# Mutating a nanobody against a bacterial DUF968 protein

The target was a bacterial protein containing a DUF968 domain, and the sequence used may represent only one domain of it. Its site consisted of helical segments and adjoining loops, with a mixture of hydrophobic, polar and charged side chains.

Target sequence: MTKAEREHLSRVVALGCIVCRQLGHGETPAELHHVRSGRGIAQRADNFSVIPLCHQHHRNGGHGVAIHAGRQTWEQIFGAELELLQTNLELGGSA

The binder was a nanobody of 113 residues, with three variable loops, CDR1, CDR2 and CDR3, on a supporting framework.

Starting nanobody: QVQLQESGGGLVQAGGSLRLSCAASGNTSSINTMGWYRQAPGKEREFVAAIFRSGYPHYADSVKGRFTISRDNAKNTVYLQMNSLKPEDTAVYYCASNGQKYWGQGTQVTVSS

The two are predicted to dock like this:
Amino acid sequence: MTKAEREHLSRVVALGCIVCRQLGHGETPAELHHVRSGRGIAQRADNFSVIPLCHQHHRNGGHGVAIHAGRQTWEQIFGAELELLQTNLELGGSA
Amino acid sequence: QVQLQESGGGLVQAGGSLRLSCAASGNTSSINTMGWYRQAPGKEREFVAAIFRSGYPHYADSVKGRFTISRDNAKNTVYLQMNSLKPEDTAVYYCASNGQKYWGQGTQVTVSS
């Protein structure tokens, strides 16, 4: 992993969960979720295409709460992965 | 960039109702969430309600059952219907988008006893 990738991942994590921030809960400790939308089964995850999700919204919150418990339903509620990737870049970056 | 304009604030008696609006302009395709925050004199700004583009809403406990947030995606506008207003609801109400990235100028809501 390159220095640029490590610095990017650190900045993304520091923002906290994108879903919790948008719900007004402030900064919730986040894990990295690699975006899978627009990728084939054989395509490798891109370390610049990551969104920050708390444990509940990433893996443990169940159907309709955790993205790993059902991405389609999760995206219908909270927004598409690619939309949230763009939203997170806007929230974390200077203009 | 996104610009947000609030309207609908005013003076109302306790028990009354008001409807706030917030229109977004500019790069509105980037907006996923819109919501409302409020700040009373001498207090910190607090979350009121937010709604995702999907229509999924979330409310602060203090307003649940009294306030309803909705949005019209075609007009890029979010609404806050405030019912059963109390004097403690008196504040400047700010529209915000994308988890507080963009803010409106605020609209005063005053609830008299």
């Amino acid at each position: 992993m390159t220095k640029a990738e490590r610095e990017h991942l650190s900045r993304v994590v520091a923002l906290g969960c994108i879903v919790c921030r948008q719900l007004g809960h402030g900064e919730t400790p986040a894990e990295l979720h690699h975006v899978r939308s627009g990728r084939g089964i054989a395509q490798r995850a891109d370390n610049f295409s990551v969104i920050p999700l708390c444990h509940q919204h990433h893996r443990n919150g169940g159907h309709g709460v955790a993205i790993h418990a059902g991405r389609q339903t999760w995206e219908q509620i909270f927004g598409a992965e690619l939309e949230l990737l763009q939203t997170n870049l806007e929230l974390g970056g200077s203009a | 960039q996104v610009q947000l304009q609030e309207s609908g604030g005013g003076l109302v008696q306790a028990g009354g109702s008001l409807r706030l609006s917030c229109a977004a302009s500019g790069n509105t395709s980037s907006i996923n969430t819109m919501g409302w925050y409020r700040q009373a004199p001498g207090k910190e700004r607090e979350f009121v309600a937010a709604i995702f583009r999907s229509g999924y809403p979330h409310y602060a406990d203090s307003v649940k059952g009294r306030f309803t947030i909705s949005r019209d995606n075609a007009k890029n506008t979010v609404y806050l219907q405030m019912n059963s207003l109390k004097p403690e609801d008196t504040a400047v109400y700010y529209c915000a988008s994308n988890g507080q990235k963009y803010w409106g100028q605020g609209t005063q809501v005053t609830v008299s006893s």

Residues are numbered sequentially along each chain, not by an antibody scheme. All structures and changes in binding came from computation, not experiment. Each design was made from the running best and compared with it. The starting nanobody, which could not be placed reliably on the target, was the first to fill that role.

## R53Y

R53Y in CDR2 was expected to hurt. It replaced a flexible, positively charged side chain with a neutral aromatic one. Neither version had a dependable position on the target, so no contact could explain the result, and Arg53 stayed.

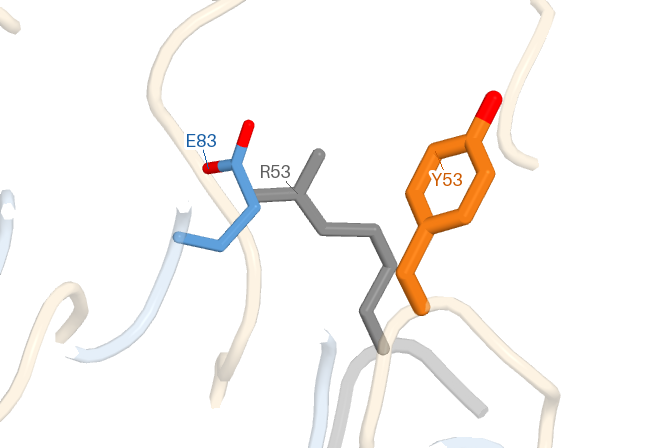
R53Y near target Glu83, with the old side chain in gray, the new one in orange and target residues in blue. Here and below, any dashes link polar atoms that lie close in one sampled model; a bond that most other predictions lack is treated as absent in the text.

## N32Y + F52N + N98T

Combining N32Y, F52N and N98T gave a predicted loss. CDR1 acquired an aromatic ring, CDR2 gave one up, and CDR3 traded an amide for a hydroxyl. The binding geometry remained uncertain, and no single mutation could be blamed. The set was dropped.

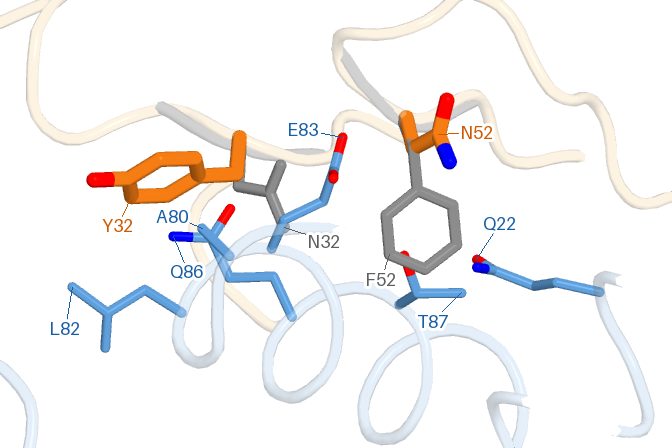
N32Y and F52N, with the old binder overlaid on the new pose, near target Gln22, Glu83 and Thr87.

## S54K + Y56R + G99S

With S54K, Y56R and G99S, the modelled interaction got weaker. Two positive charges entered CDR2, and CDR3 lost a flexible glycine. Added charge generally needs a well-placed partner, but the model was too uncertain to show whether that mattered here. None was kept.

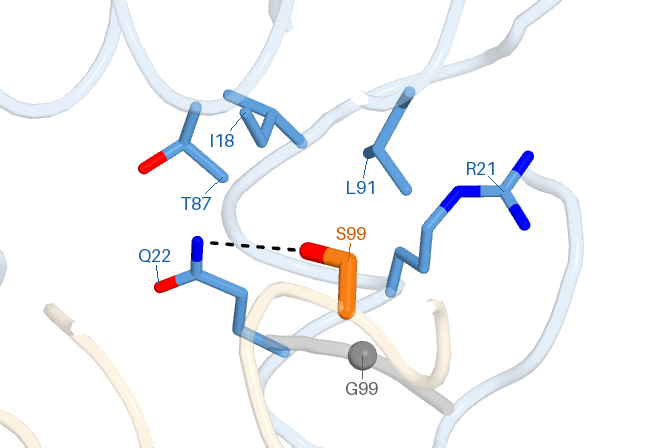
G99S near target Ile18, Arg21, Gln22, Thr87 and Leu91.

## S54Y + Y56F

S54Y and Y56F together were expected to hurt. They put a bulky ring at CDR2 position 54 and removed the hydroxyl from the ring at 56. The nanobody still had no settled orientation, and the running best was unchanged.

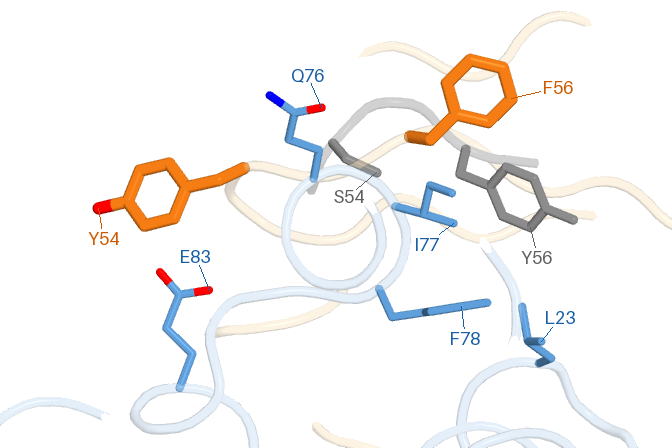
S54Y and Y56F near target Leu23, Gln76, Ile77, Phe78 and Glu83.

## S54G + Y56K + N98F

A predicted loss followed S54G, Y56K and N98F. In CDR2, one side chain disappeared and a ring became a charged chain, while CDR3 gained a hydrophobic ring. With no trustworthy contacts to compare, the cause was unknown. The design was set aside.

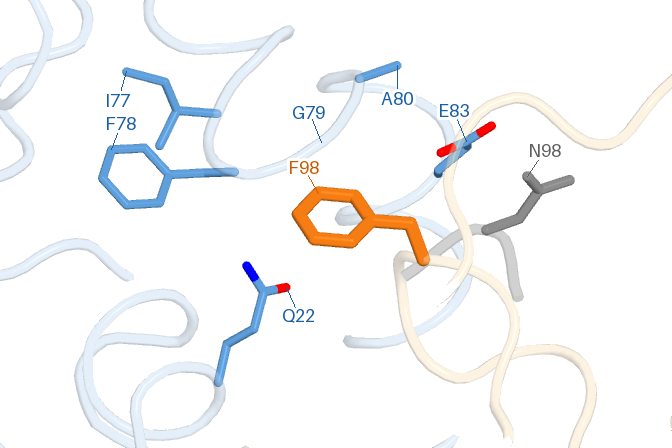
N98F, with the old binder overlaid on the new pose, near target Gln22, Ile77, Phe78 and Glu83.

## S30G + T33N + G99P

S30G and T33N in CDR1, with G99P in CDR3, weakened the modelled interaction. Glycine loosens a backbone and proline restricts it, so both loops may have changed shape. No reliable complex emerged to test that idea, and the mutations were discarded.

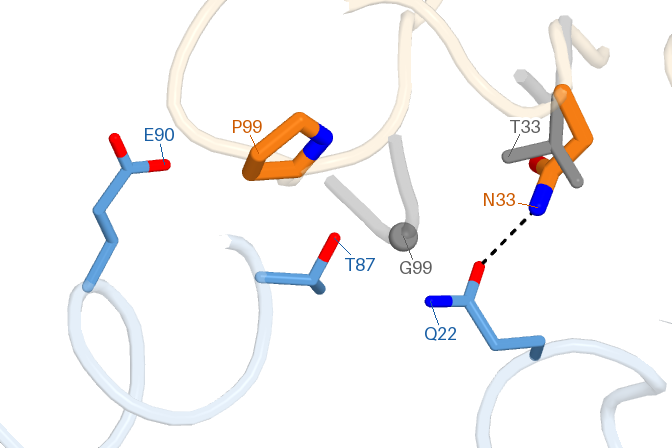
T33N and G99P, with the old binder overlaid on the new pose, near target Gln22, Thr87 and Glu90.

## T33L

On its own, T33L was a predicted loss. Leucine is larger than threonine and has no side-chain group for hydrogen bonding. Either difference could have mattered at this CDR1 position, but the placement was too doubtful to tell. Thr33 remained.

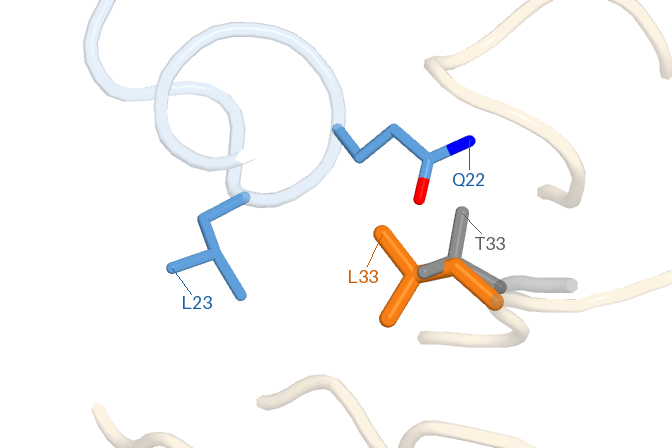
T33L near target Gln22 and Leu23.

## N32G + K101D

The pair N32G and K101D was expected to hurt. It removed an amide from CDR1 and reversed a charge in CDR3. Again there was no credible interface in which to trace the effects, and neither mutation was carried forward.

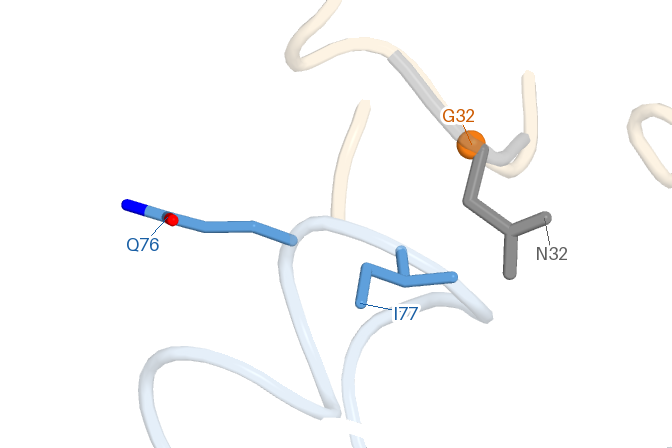
N32G, with the old binder overlaid on the new pose, near target Gln76 and Ile77.

## T33S + Y56R + G99F

The modelled interaction got weaker with T33S, Y56R and G99F. A small trim in CDR1 came with a new charge in CDR2 and a large ring in CDR3. The pose stayed unresolved, and the result judged only the combination, which was dropped.

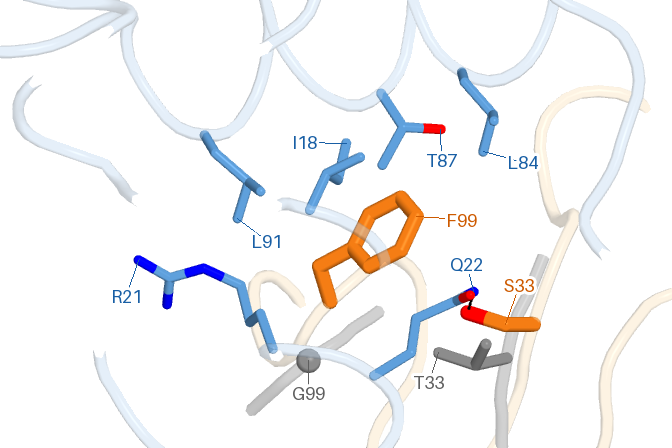
T33S and G99F near target Arg21, Gln22, Leu84, Thr87 and Leu91.

## N32F + Y56F + H58L

N32F, Y56F and H58L produced a predicted loss. All three removed polar groups, making CDR1 and CDR2 more hydrophobic. That did not yield a well-defined complex, so the starting nanobody remained the running best.

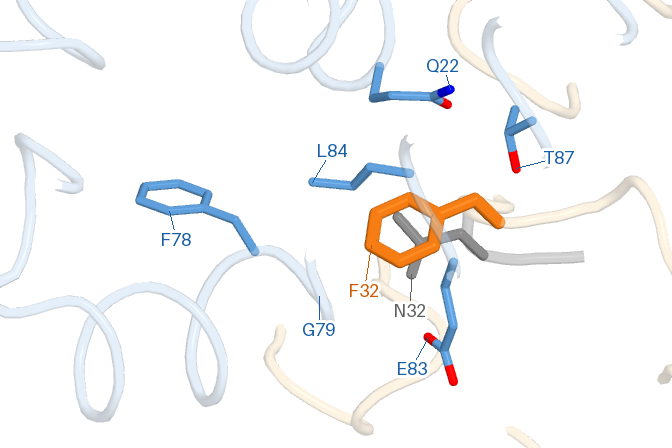
N32F near target Gln22, Phe78, Glu83, Leu84 and Thr87.

## S54T

S54T in CDR2 was a predicted gain. The nanobody now had a well-defined position, in which its Thr54 rested against target Gln76 and Ile77 and hydrogen-bonded to the backbone of Ile77.

Threonine keeps serine's hydroxyl and adds a methyl group. The methyl plausibly supplied packing while helping to orient the hydroxyl toward the target backbone. Lysine, tyrosine and glycine lack this compact arrangement, although each had been tried here only alongside other mutations. This design became the running best.

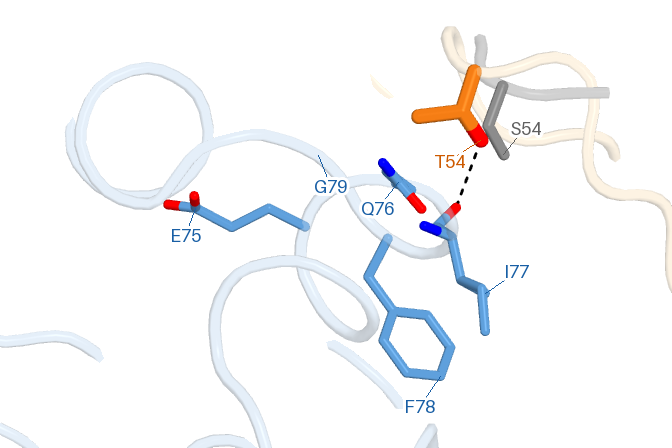
S54T beside target Glu75, Gln76, Ile77, Phe78 and Gly79.

## F52L + K101N

F52L with K101N caused a large predicted loss. In the running best, the binder's Phe52 in CDR2 lay against target Gln22, Leu23 and Phe78. Its Lys101 in CDR3 packed against target Leu91 and hydrogen-bonded to the backbone of Glu90 and Leu91. After the mutations, the nanobody could no longer be placed with confidence.

Leucine lacks phenylalanine's broad, flat face, and asparagine lacks lysine's reach and charge. Either change may have removed an anchor, as might the earlier Asn52 and Asp101, but none was tested alone. Phe52 and Lys101 stayed.

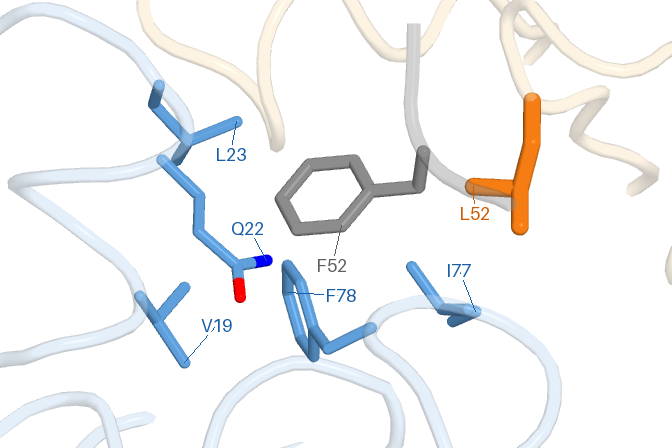
F52L near target Val19, Gln22, Leu23, Ile77 and Phe78.

## S30N + H58F + K101R

Together, S30N, H58F and K101R were expected to help. In CDR2, His58 had touched only target Leu23, whereas Phe58 also reached Ile77 and Phe78. A nonpolar ring seemed well suited to that hydrophobic cluster.

The other positions gave up hydrogen bonds. In CDR1, Ser30 had bonded to target Glu90 and, through its own backbone, to Thr87, while Asn30 simply leaned on Gln86. In CDR3, Arg101 kept the packing against target Leu91 but lost lysine's bonds to the target backbone.

Elsewhere, the binder's Thr33 and Gln100 gained hydrogen bonds to the backbone of target Gln22 and Gly24, respectively, and its Asn98 met Gln22. Framework Phe47 lost touch with target Leu23 and Gly24. Wider packing at position 58 was a plausible source of the gain, but it was not isolated. All three mutations joined the running best.

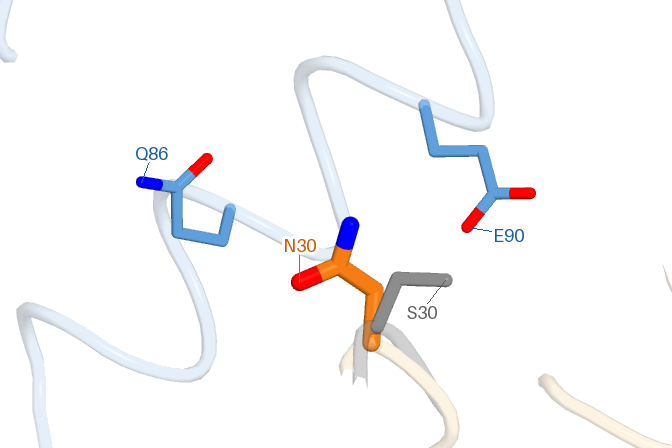
S30N near target Gln86 and Glu90.

## T33S + Q100D

With T33S and Q100D, the modelled interaction got much stronger. In CDR3, Gln100 had hydrogen-bonded to the backbone of target Gly24. Asp100 instead lay against target Arg21 and formed a salt bridge, pairing its negative carboxylate with arginine's positive charge.

In CDR1, Ser33 kept most of threonine's packing and hydrogen bonding with target Gln22, losing the bond to that residue's backbone. The binder's Phe47 regained target Leu23 and Gly24, while its Asn98 left Gln22.

The salt bridge offered the most obvious explanation, though the two mutations were not separated. T33S had earlier belonged to a weaker design, which showed why a group's outcome cannot be assigned to each member. Both mutations were carried forward.

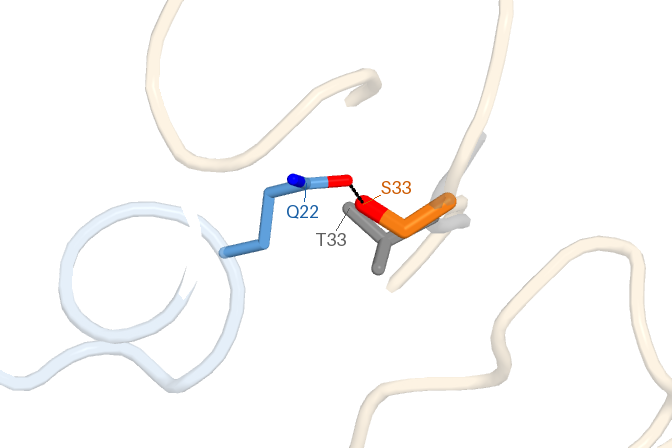
T33S beside target Gln22.

## N27R + A50V + R53K

N27R, A50V and R53K brought a predicted gain. CDR1 position 27 made no lasting contact as either asparagine or arginine. In CDR2, Ala50 had grazed target Gln22, and the larger Val50 brushed Leu23 as well. Lys53 preserved arginine's salt bridge to target Glu83, though not its packing there. That charge pairing suggested, in hindsight, why neutral Tyr53 had fared poorly.

In CDR3, the binder's Asn98 picked up packing against target Leu91, and its Arg101 against Glu90. Small adjustments across the interface may have added up, but the contacts gave no clear explanation. This became the running best.

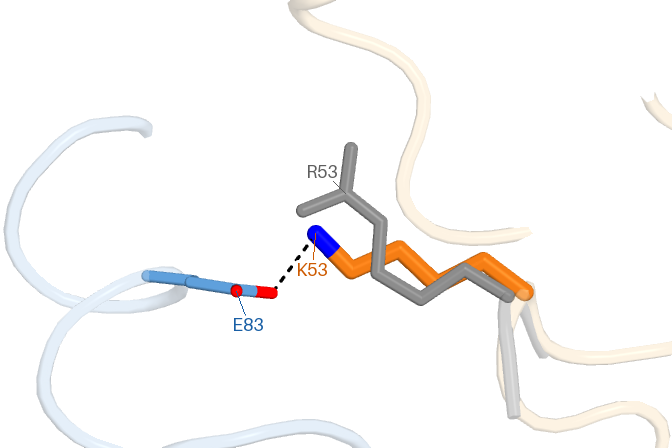
R53K beside target Glu83.

## R101K

R101K left the modelled interaction about the same. The binder's Arg101 had packed against target Glu90 and Gly93, with a salt bridge to Glu90. Lys101 still touched Glu90, but exchanged the other contacts for a hydrogen bond to the backbone of target Leu89.

Both long, positive side chains apparently found comparable ways to engage this helix end. The running best kept Arg101.

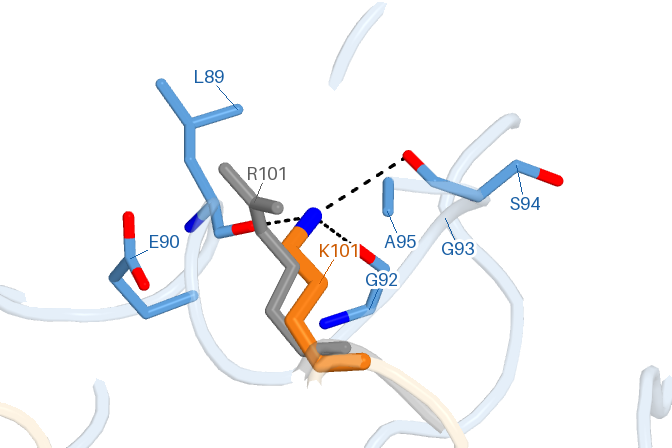
R101K near target Leu89, Glu90, Gly92, Gly93, Ser94 and Ala95.

## The best design

The best design overall carried N27R + S30N + T33S + A50V + R53K + S54T + H58F + Q100D + K101R. It had a confidently modelled interface and a large predicted gain over the starting nanobody.

Final nanobody: QVQLQESGGGLVQAGGSLRLSCAASGRTSNINSMGWYRQAPGKEREFVAVIFKTGYPFYADSVKGRFTISRDNAKNTVYLQMNSLKPEDTAVYYCASNGDRYWGQGTQVTVSS

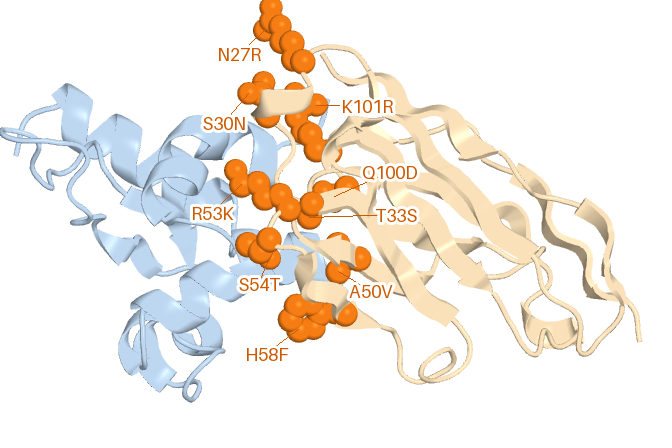
The whole final complex, with the target in pale blue, the binder in pale orange and side chains that differ from the start as orange spheres.

## What this target wants from a binder

The predictions favored aromatic cover for the target's hydrophobic patch of Leu23, Ile77 and Phe78. The binder's Phe52, Tyr56 and Phe58 provided it, with framework Tyr37 and Phe47 extending the surface toward target Gly24. Beside them, position 54 suited threonine, which both packed against target Gln76 and Ile77 and hydrogen-bonded to their backbone. S54T was the only predicted gain traced to a single mutation.

Small polar residues in CDR1 engaged target Gln22. The binder's Ser33 and Asn32 both hydrogen-bonded to it, and Asn32 also bonded to the backbone of target Phe78 and packed against Leu84 and Leu91.

Around this centre, the models favored complementary charges: aspartate at binder position 100 for target Arg21, lysine or arginine at 53 for Glu83, and either of those at 101 near Glu90. The binder's Tyr102 added a hydrogen bond to Glu90, and its Asn98 lay against Leu91.

The predictions argued against tyrosine at 53, leucine at 33, and above all giving up the ring at 52 together with the long, positive side chain at 101. Replacing Asn32, Tyr56, Asn98 or Gly99 also accompanied predicted losses, but always in combinations and without a reliable pose, so those warnings were less certain.